# Variants of a minibinder against a DUF2478 domain-containing protein

Target, a DUF2478 domain-containing protein from Methylobacteriaceae: MATPILALTGASNPTIQSLLLTSARRWNHAGRRIVGVVEVPSSDGIGHRLKDLATGAQYAIYQELGSGSEACRLCGSGIIEACESLCRQIAAGCDLVVISKFGKLEAARSGLIAAFSAAIVAEKPIVTAVAPSFVEAWQCFAGPLSSFSAPEEAAIEAWRSMREAKDYKI

Starting design, a 66-residue minibinder: DPAYRAGARQIRELVAMLANPPKDKRAFEAQVRRTSAAIEAMKDPDDRQRLRDKLRILVFTLRPQN

The two are predicted to dock like this:
């Protein structure tokens, strides 16, 4: 049974984010309306950025290296802007939403959580990643709506195909 | 179904807050009360539960932190 949310786990974050990006590009080339964000590395190799898959906009986000509580506040502004833009895009219409991950910020009801909620309420298929430490929080938030998968192209495509078969309606 | 459309309209008011958070927490709470009342007035239990599930997700997300 294909759940509305596919949650990738079991590999490094760079591996998962690369797979999300290439999958989104493939679906977009095939004519699907894909919206979402993925993490991409900063050009200097320090920290990460969120890349909006539809607009190409990039937003700086901090890695937790030596800044303490002020770094958390600064990380919030870029993520907040990316999330608000994604929520508007979901409301405007799409076929599938890619959300980079459910992690520490989302478990605390910040970060990208509003985009998850917008997509769930709009009943859009979601592909995302769940950080291992936050699986329990994920289960409380969206467990019945999701299934976990290893980050493999074949598994993602099998899920997508089964989702489309279930969504065919008169 | 007019009852479902009324409940869905109330849900859409909360969805709008995801991108444009309310300045006044009381406005959020009043909207939650209106939405809950519209959902609970619905007679079809499946429609009621479908919108309850959506309300739960929205409250989790929008409820003020700290």
């Amino acid at each position: 049974m294909a759940t509305p949310i596919l949650a990738l786990t079991g590999a490094s974050n760079p591996t998962i984010q690369s797979l999300l990006l290439t999958s989104a590009r493939r679906w977009n080339h095939a004519g699907r309306r894909i919206v979402g964000v993925v993490e991409v590395p900063s050009s200097d190799g320090i920290g990460h950025r969120l890349k909006d898959l539809a607009t190409g906009a990039q937003y700086a986000i901090y890695q937790e290296l030596g800044s303490g509580s002020e770094a958390c506040r600064l990380c919030g502004s870029g993520i907040i802007e990316a999330c608000e833009s994604l929520c508007r895009q979901i409301a405007a219409g799409c076929d599938l939403v890619v959300i980079s991950k459910f992690g520490k910020l989302e478990a605390a009801r910040s970060g990208l959580i509003a985009a998850f909620s917008a997509a769930i309420v709009a009943e859009k298929p979601i592909v995302t990643a769940v950080a291992p430490s936050f699986v329990e929080a994920w289960q409380c938030f969206a467990g019945p709506l999701s299934s976990f998968s290893a980050p493999e192209e074949a598994a993602i495509e099998a899920w997508r195909s089964m989702r489309e078969a279930k969504d065919y309606k008169i | 179904d007019p009852a479902y459309r009324a409940g869905a309209r109330q849900i859409r008011e909360l969805v709008a807050m995801l991108a444009n958070p309310p300045k006044d927490k009381r406005a959020f709470e009043a909207q939650v009360r209106r939405t809950s009342a519209a959902i609970e007035a619905m007679k079809d239990p499946d429609d009621r539960q479908r919108l309850r599930d959506k309300l739960r997700i929205l409250v989790f997300t929008l409820r003020p932190q700290n």

The site is a mostly helical, nonpolar surface that includes target Ile113, Ala114, Ala118, Ile120, Val121 and Phe141, with polar Ser117 among them and charged Arg109 and Glu123 in flanking loops. The binder meets it mainly through helix 3, supported by helix 1 and the C-terminal loop. All structures, and all gains, losses and unchanged outcomes, are computed rather than measured. Each step mutates the current lead, the best design so far, and every mutation is in the binder.

Step 1. Leu51→Tyr gives a large predicted gain in binding over the starting design. Neither side chain at this helix 3 position holds a steady contact with the target. Elsewhere, binder Arg56 gains a hydrogen bond to the target Phe141 backbone, while binder Thr61 loses contact with target Ala114 and binder Gln65 loses its bond to the target Ala108 backbone. These shifts do not readily explain so large an effect, which may be indirect. The variant becomes the current lead.

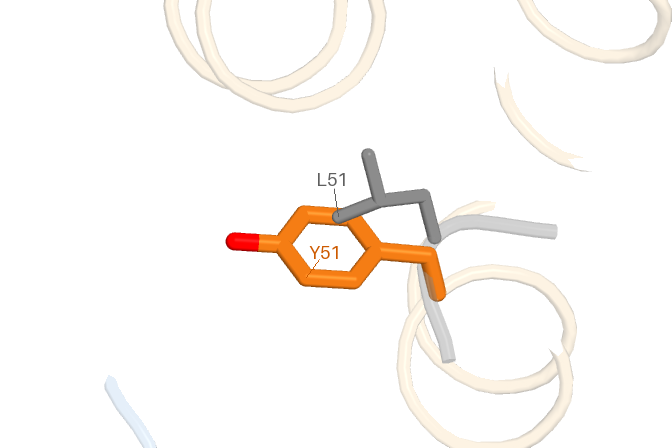
Leu51→Tyr, with the old side chain gray and the new one orange; target residues, blue in the close-ups, are too distant to appear here. Here and below, any dashes link polar atoms that lie close in one sampled model; the text counts only contacts that most of the models share.

Step 2. Leu58→Arg is predicted to bind much more weakly. The helix 3 leucine rests against target Val121, and with arginine the complex has no reliable modelled pose. A long, charged side chain probably suits this nonpolar contact poorly. Leu58 stays.

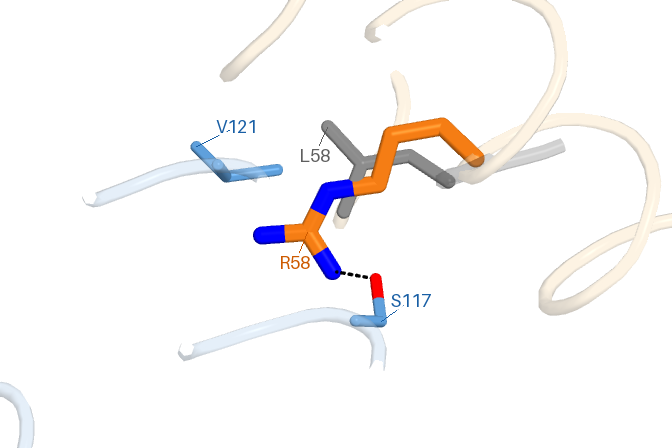
Leu58→Arg beside target Ser117 and Val121.

Step 3. With Arg50→Tyr, predicted binding is much weaker. The helix 3 arginine forms a salt bridge with target Glu123. Tyrosine still touches and hydrogen-bonds to that glutamate, but cannot pair with its charge, and binder Lys54 also loses its packing against it. Charge pairing therefore appears to matter here, and Arg50 is retained.

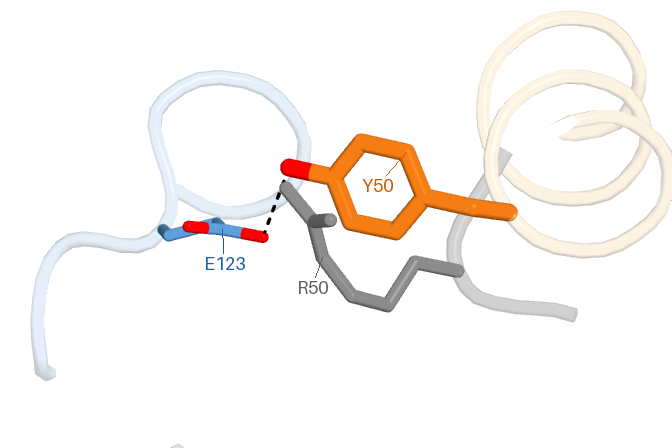
Arg50→Tyr beside target Glu123.

Step 4. Ile57→Lys is expected to reduce affinity sharply. In the current lead, this helix 3 isoleucine lies against target Ser117, Ile120 and Phe141. Lysine keeps the Ile120 and Phe141 contacts and makes backbone-mediated hydrogen bonds with Ser117 and Phe141, but binder Arg56 loses its own bond to Phe141. The cost of placing a charge among nonpolar residues plausibly outweighs the new bonds, and the mutation is dropped.

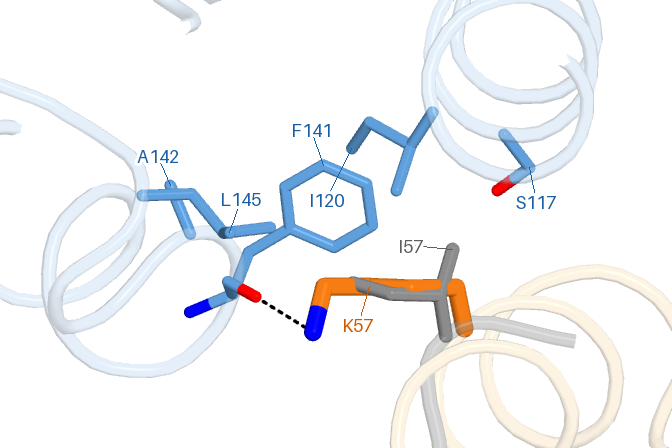
Ile57→Lys among target Ser117, Ile120, Phe141, Ala142 and Leu145.

Step 5. Leu58→Phe/Phe60→Ala produces a large predicted loss, and the binder can no longer be placed with confidence. Alanine removes a helix 3 ring that lies against target Arg109, Ile113 and Phe141, while phenylalanine at 58 adds bulk opposite target Val121. Either could be responsible, and neither is kept.

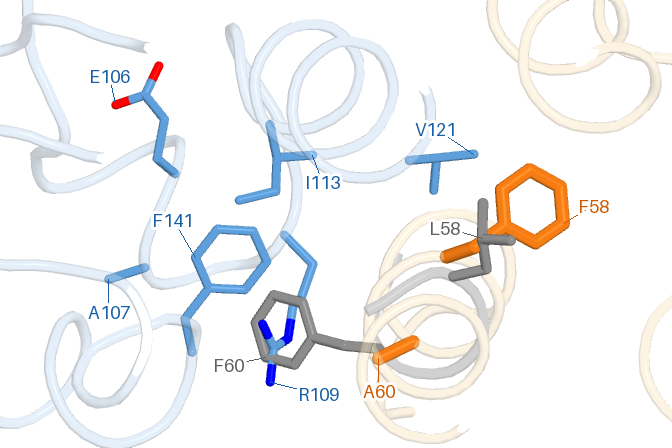
Leu58→Phe/Phe60→Ala with target residues including Arg109, Ile113, Val121 and Phe141.

Step 6. Phe60→Trp is predicted to bind more tightly. Tryptophan preserves the contacts with target Arg109, Ile113 and Phe141, as well as the hydrogen bond from the binder backbone to Arg109, and also reaches target Ala107. The broader ring may help by covering more of this patch. The current lead now carries Tyr51 and Trp60.

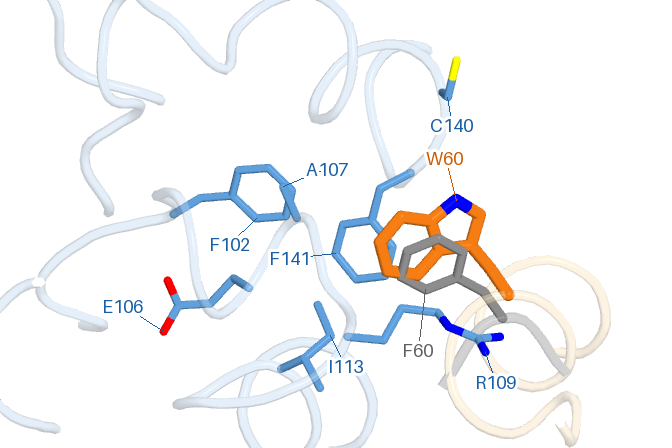
Phe60→Trp with target residues including Ala107, Arg109, Ile113 and Phe141.

Step 7. Ile57→Val leaves predicted binding about the same. The shorter side chain still meets target Ser117, Ile120 and Phe141, and its backbone hydrogen-bonds to Ser117. It gives up target Leu145, which binder Asp53 now touches, and binder Trp60 loses its backbone bond to target Arg109. These changes may offset one another, and the current lead stands.

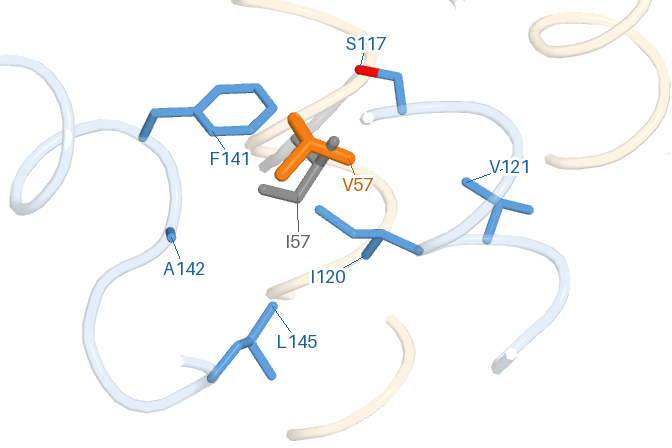
Ile57→Val with target residues including Ser117, Ile120, Phe141 and Leu145.

Step 8. For Ile57→Glu/Trp60→Ser, predicted binding is far weaker, and no dependable pose emerges. Both original residues lie against target Phe141 and its neighbours. An acid and a small polar residue probably remove much of that hydrophobic contact, although their separate effects are unresolved. The pair is discarded.

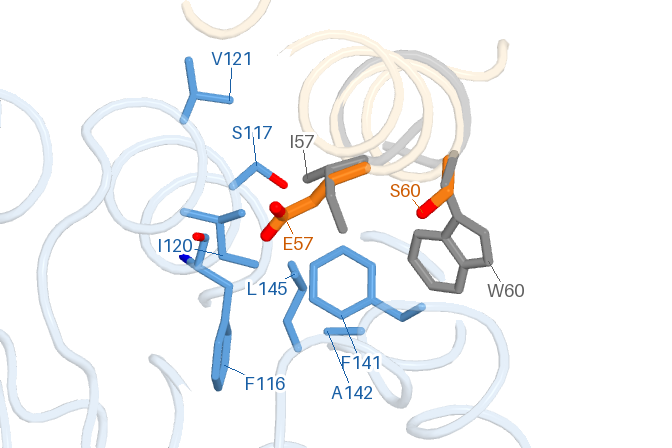
Ile57→Glu/Trp60→Ser laid onto the earlier design's pose, with target residues including Ser117, Ile120, Phe141 and Leu145.

Step 9. Leu18→Phe/Arg56→Pro is expected to reduce affinity greatly and leaves the pose uncertain. Binder Leu18, in helix 1, covers target Ala114, Ser117 and Ala118, where a ring may be too bulky. Proline cannot reproduce the arginine's bond to the target Phe141 backbone and may distort helix 3. The loss cannot be assigned to either alone, and neither is carried forward.

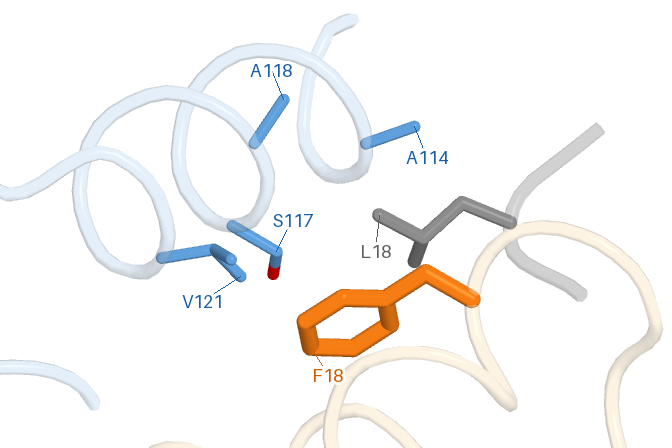
Leu18→Phe beside target Ala114, Ser117, Ala118 and Val121.

Step 10. Lys54→Gln is predicted to bind more weakly. The helix 3 lysine touches target Val121 and Glu123, hydrogen-bonds to the Val121 backbone and forms a salt bridge with Glu123. Glutamine still touches Val121 and hydrogen-bonds to Glu123, but lacks the backbone bond and the charge pair. This again suggests a preference for positive charge near Glu123. Lys54 stays.

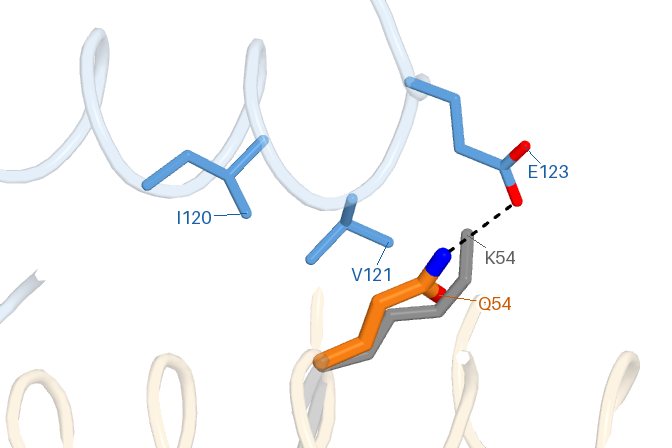
Lys54→Gln beside target Ile120, Val121 and Glu123.

Step 11. Ile57→Leu brings a large predicted loss. Leucine touches the same target residues as isoleucine: Ser117, Ile120, Phe141 and Leu145. Binder Trp60 loses its backbone bond to target Arg109, but that also happens without penalty in step 7, so the contacts do not explain the result. The position may prefer a side chain branched at the β-carbon, as isoleucine and valine are. The current lead is unchanged.

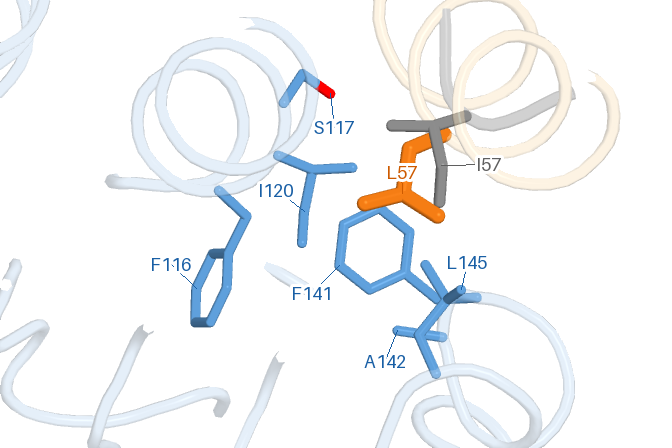
Ile57→Leu with target residues including Phe116, Ser117, Ile120, Phe141 and Leu145.

Step 12. Lys23→Asp has essentially no effect on predicted binding. Neither residue at this loop position makes lasting contact with the target, which probably explains why reversing the charge is tolerated. The mutation is not adopted.

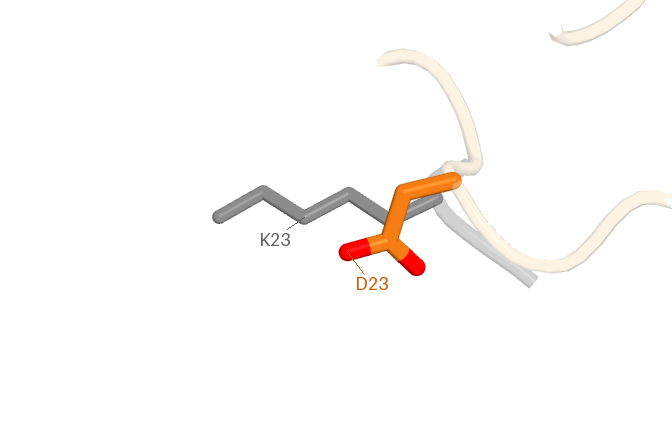
Lys23→Asp, with no target residue near enough to be drawn.

Step 13. With Ile57→Val/Trp60→Phe, predicted binding is stronger. Val57 makes the contacts seen in step 7, and binder Asp53 again takes over target Leu145. Phe60 gives up target Ala107 but retains Arg109, Ile113 and Phe141, along with the backbone bond to Arg109 that tryptophan loses when paired with valine. Taken with steps 6 and 7, this suggests that the positions are coupled: tryptophan is favored alongside Ile57, and phenylalanine alongside Val57. The variant becomes the current lead, with Tyr51, Val57 and Phe60.

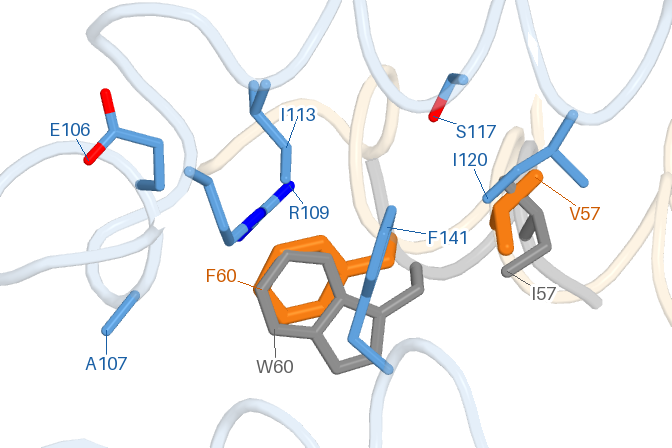
Ile57→Val/Trp60→Phe with target residues including Ala107, Arg109, Ile113, Ser117, Ile120 and Phe141.

Step 14. Leu18→Met/Val59→Leu is expected to reduce affinity. Methionine keeps the leucine's contacts with target Ala114 and Ala118 and adds Ser117, while position 59, in helix 3, only grazes target Arg109 with either side chain. The contacts offer no clear cause, and the mutations are not tested separately. Both are dropped.

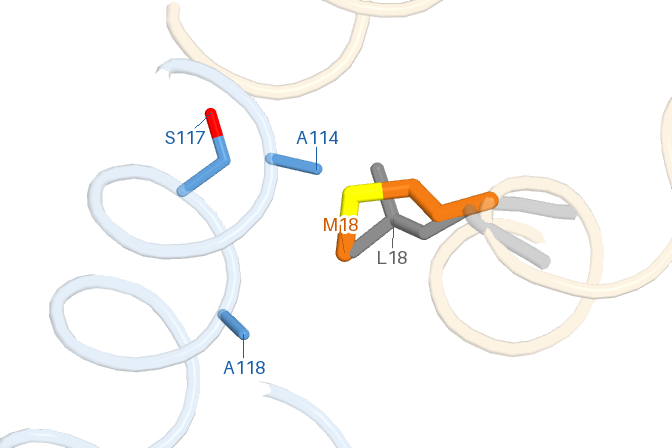
Leu18→Met beside target Ala114, Ser117 and Ala118.

Step 15. Ile11→Arg/Leu58→Phe is predicted to bind far more weakly, with no trustworthy pose. Binder Ile11, in helix 1, only brushes target Val121, whereas binder Leu58 sits against it. Added charge at 11 or added bulk at 58 could disturb this region. Phe58 also appears in the loss at step 5, but never alone, so its role remains open. The current lead stands.

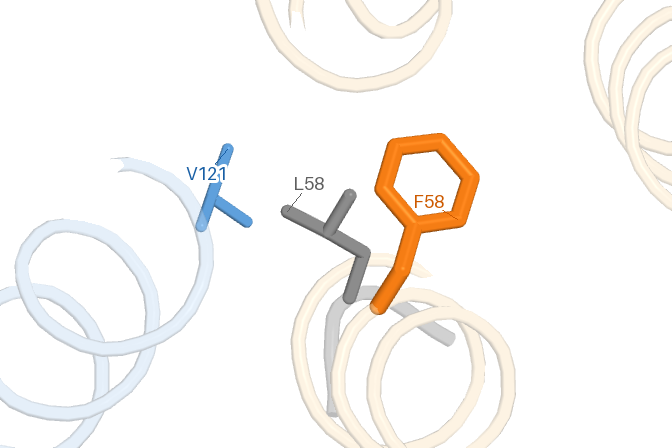
Leu58→Phe beside target Val121.

Step 16. Ile11→Trp causes a large predicted loss, and the modelled complex is again unreliable. The isoleucine's marginal contact with target Val121 seems too small to account for this. A bulky ring may instead crowd the interface or the binder's own helices. Ile11 is retained.

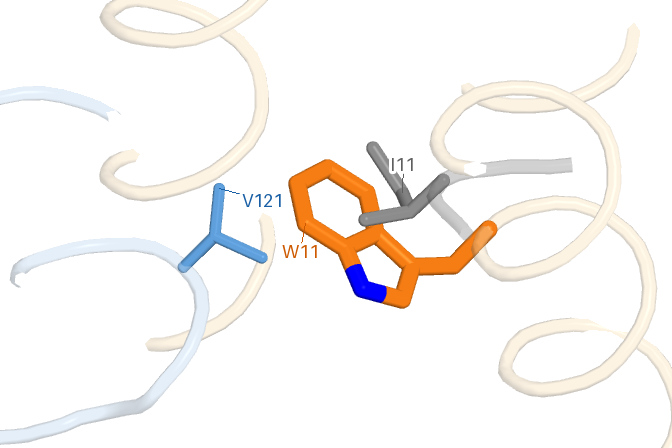
Ile11→Trp beside target Val121.

Step 17. Predicted binding is about unchanged by Met42→Ile/Arg63→Glu. Both positions lie in loops, and 42 has no persistent target contact before or after. Binder Arg63 touches target Arg109 and hydrogen-bonds to it through the backbone; glutamate replaces these interactions with a salt bridge. The exchange may be roughly even, and the pair is not adopted.

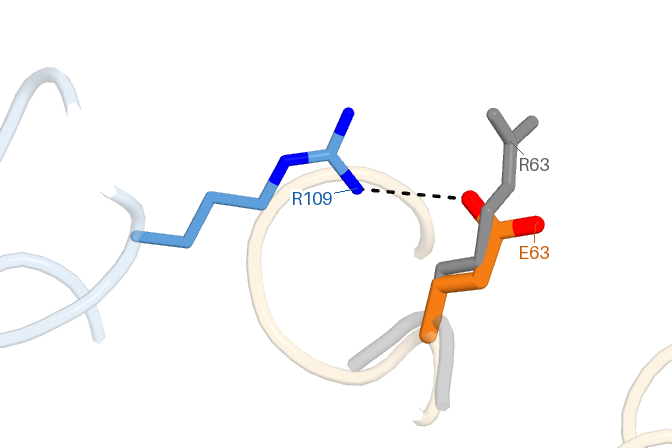
Arg63→Glu beside target Arg109.

Step 18. Val57→Leu/Phe60→Tyr is expected to reduce affinity sharply. Leucine adds target Phe116 and Leu145 to the valine's contacts, and binder Arg56 gains bonds to the backbones of target Gln139 and Cys140. Tyrosine keeps the ring contacts but loses the backbone bond to target Arg109. The outcome echoes the leucine result in step 11, although tyrosine may contribute, and shows that wider contact need not strengthen predicted binding. Neither mutation is kept.

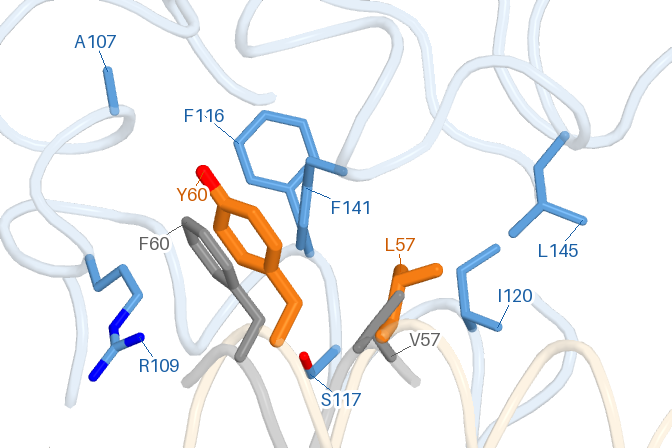
Val57→Leu/Phe60→Tyr with target residues including Arg109, Phe116, Ser117, Ile120, Phe141 and Leu145.

The best design overall is that of step 13. It differs from the start by Leu51→Tyr/Ile57→Val, has a confidently modelled interface and is predicted to bind much more tightly.

Final design: DPAYRAGARQIRELVAMLANPPKDKRAFEAQVRRTSAAIEAMKDPDDRQRYRDKLRVLVFTLRPQN

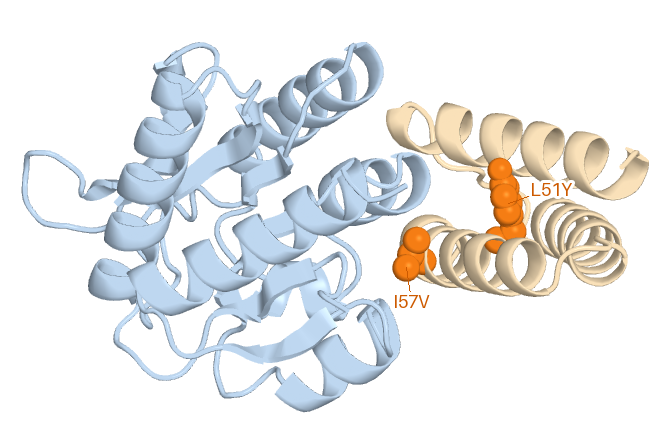
The final complex, with the target pale blue, the binder pale orange and the side chains changed by Leu51→Tyr/Ile57→Val as orange spheres.

The predictions favor a binder helix that lays closely fitted nonpolar side chains along target Ile113, Ile120, Val121 and Phe141. This means a β-branched residue at binder position 57, leucine at 58 and an aromatic ring at 60, with Val57 and Phe60 the best pairing tried. Positive side chains at binder positions 50 and 54 are favored opposite target Glu123, and tyrosine is strongly favored over leucine at 51 despite having no steady target contact. Binder Val15, Leu18, Asp53, Arg56, Thr61 and Arg63 complete the modelled interface, though none is tested alone.

The predictions argue against neutralizing positions 50 or 54, placing charge at 57 or 58, and using leucine at 57 or tryptophan at 11. Variants that remove the ring at 60 or put proline in helix 3 also fare poorly, though each carries another mutation. Positions 57 and 60 are best chosen together, since the side chain favored at one depends on the other.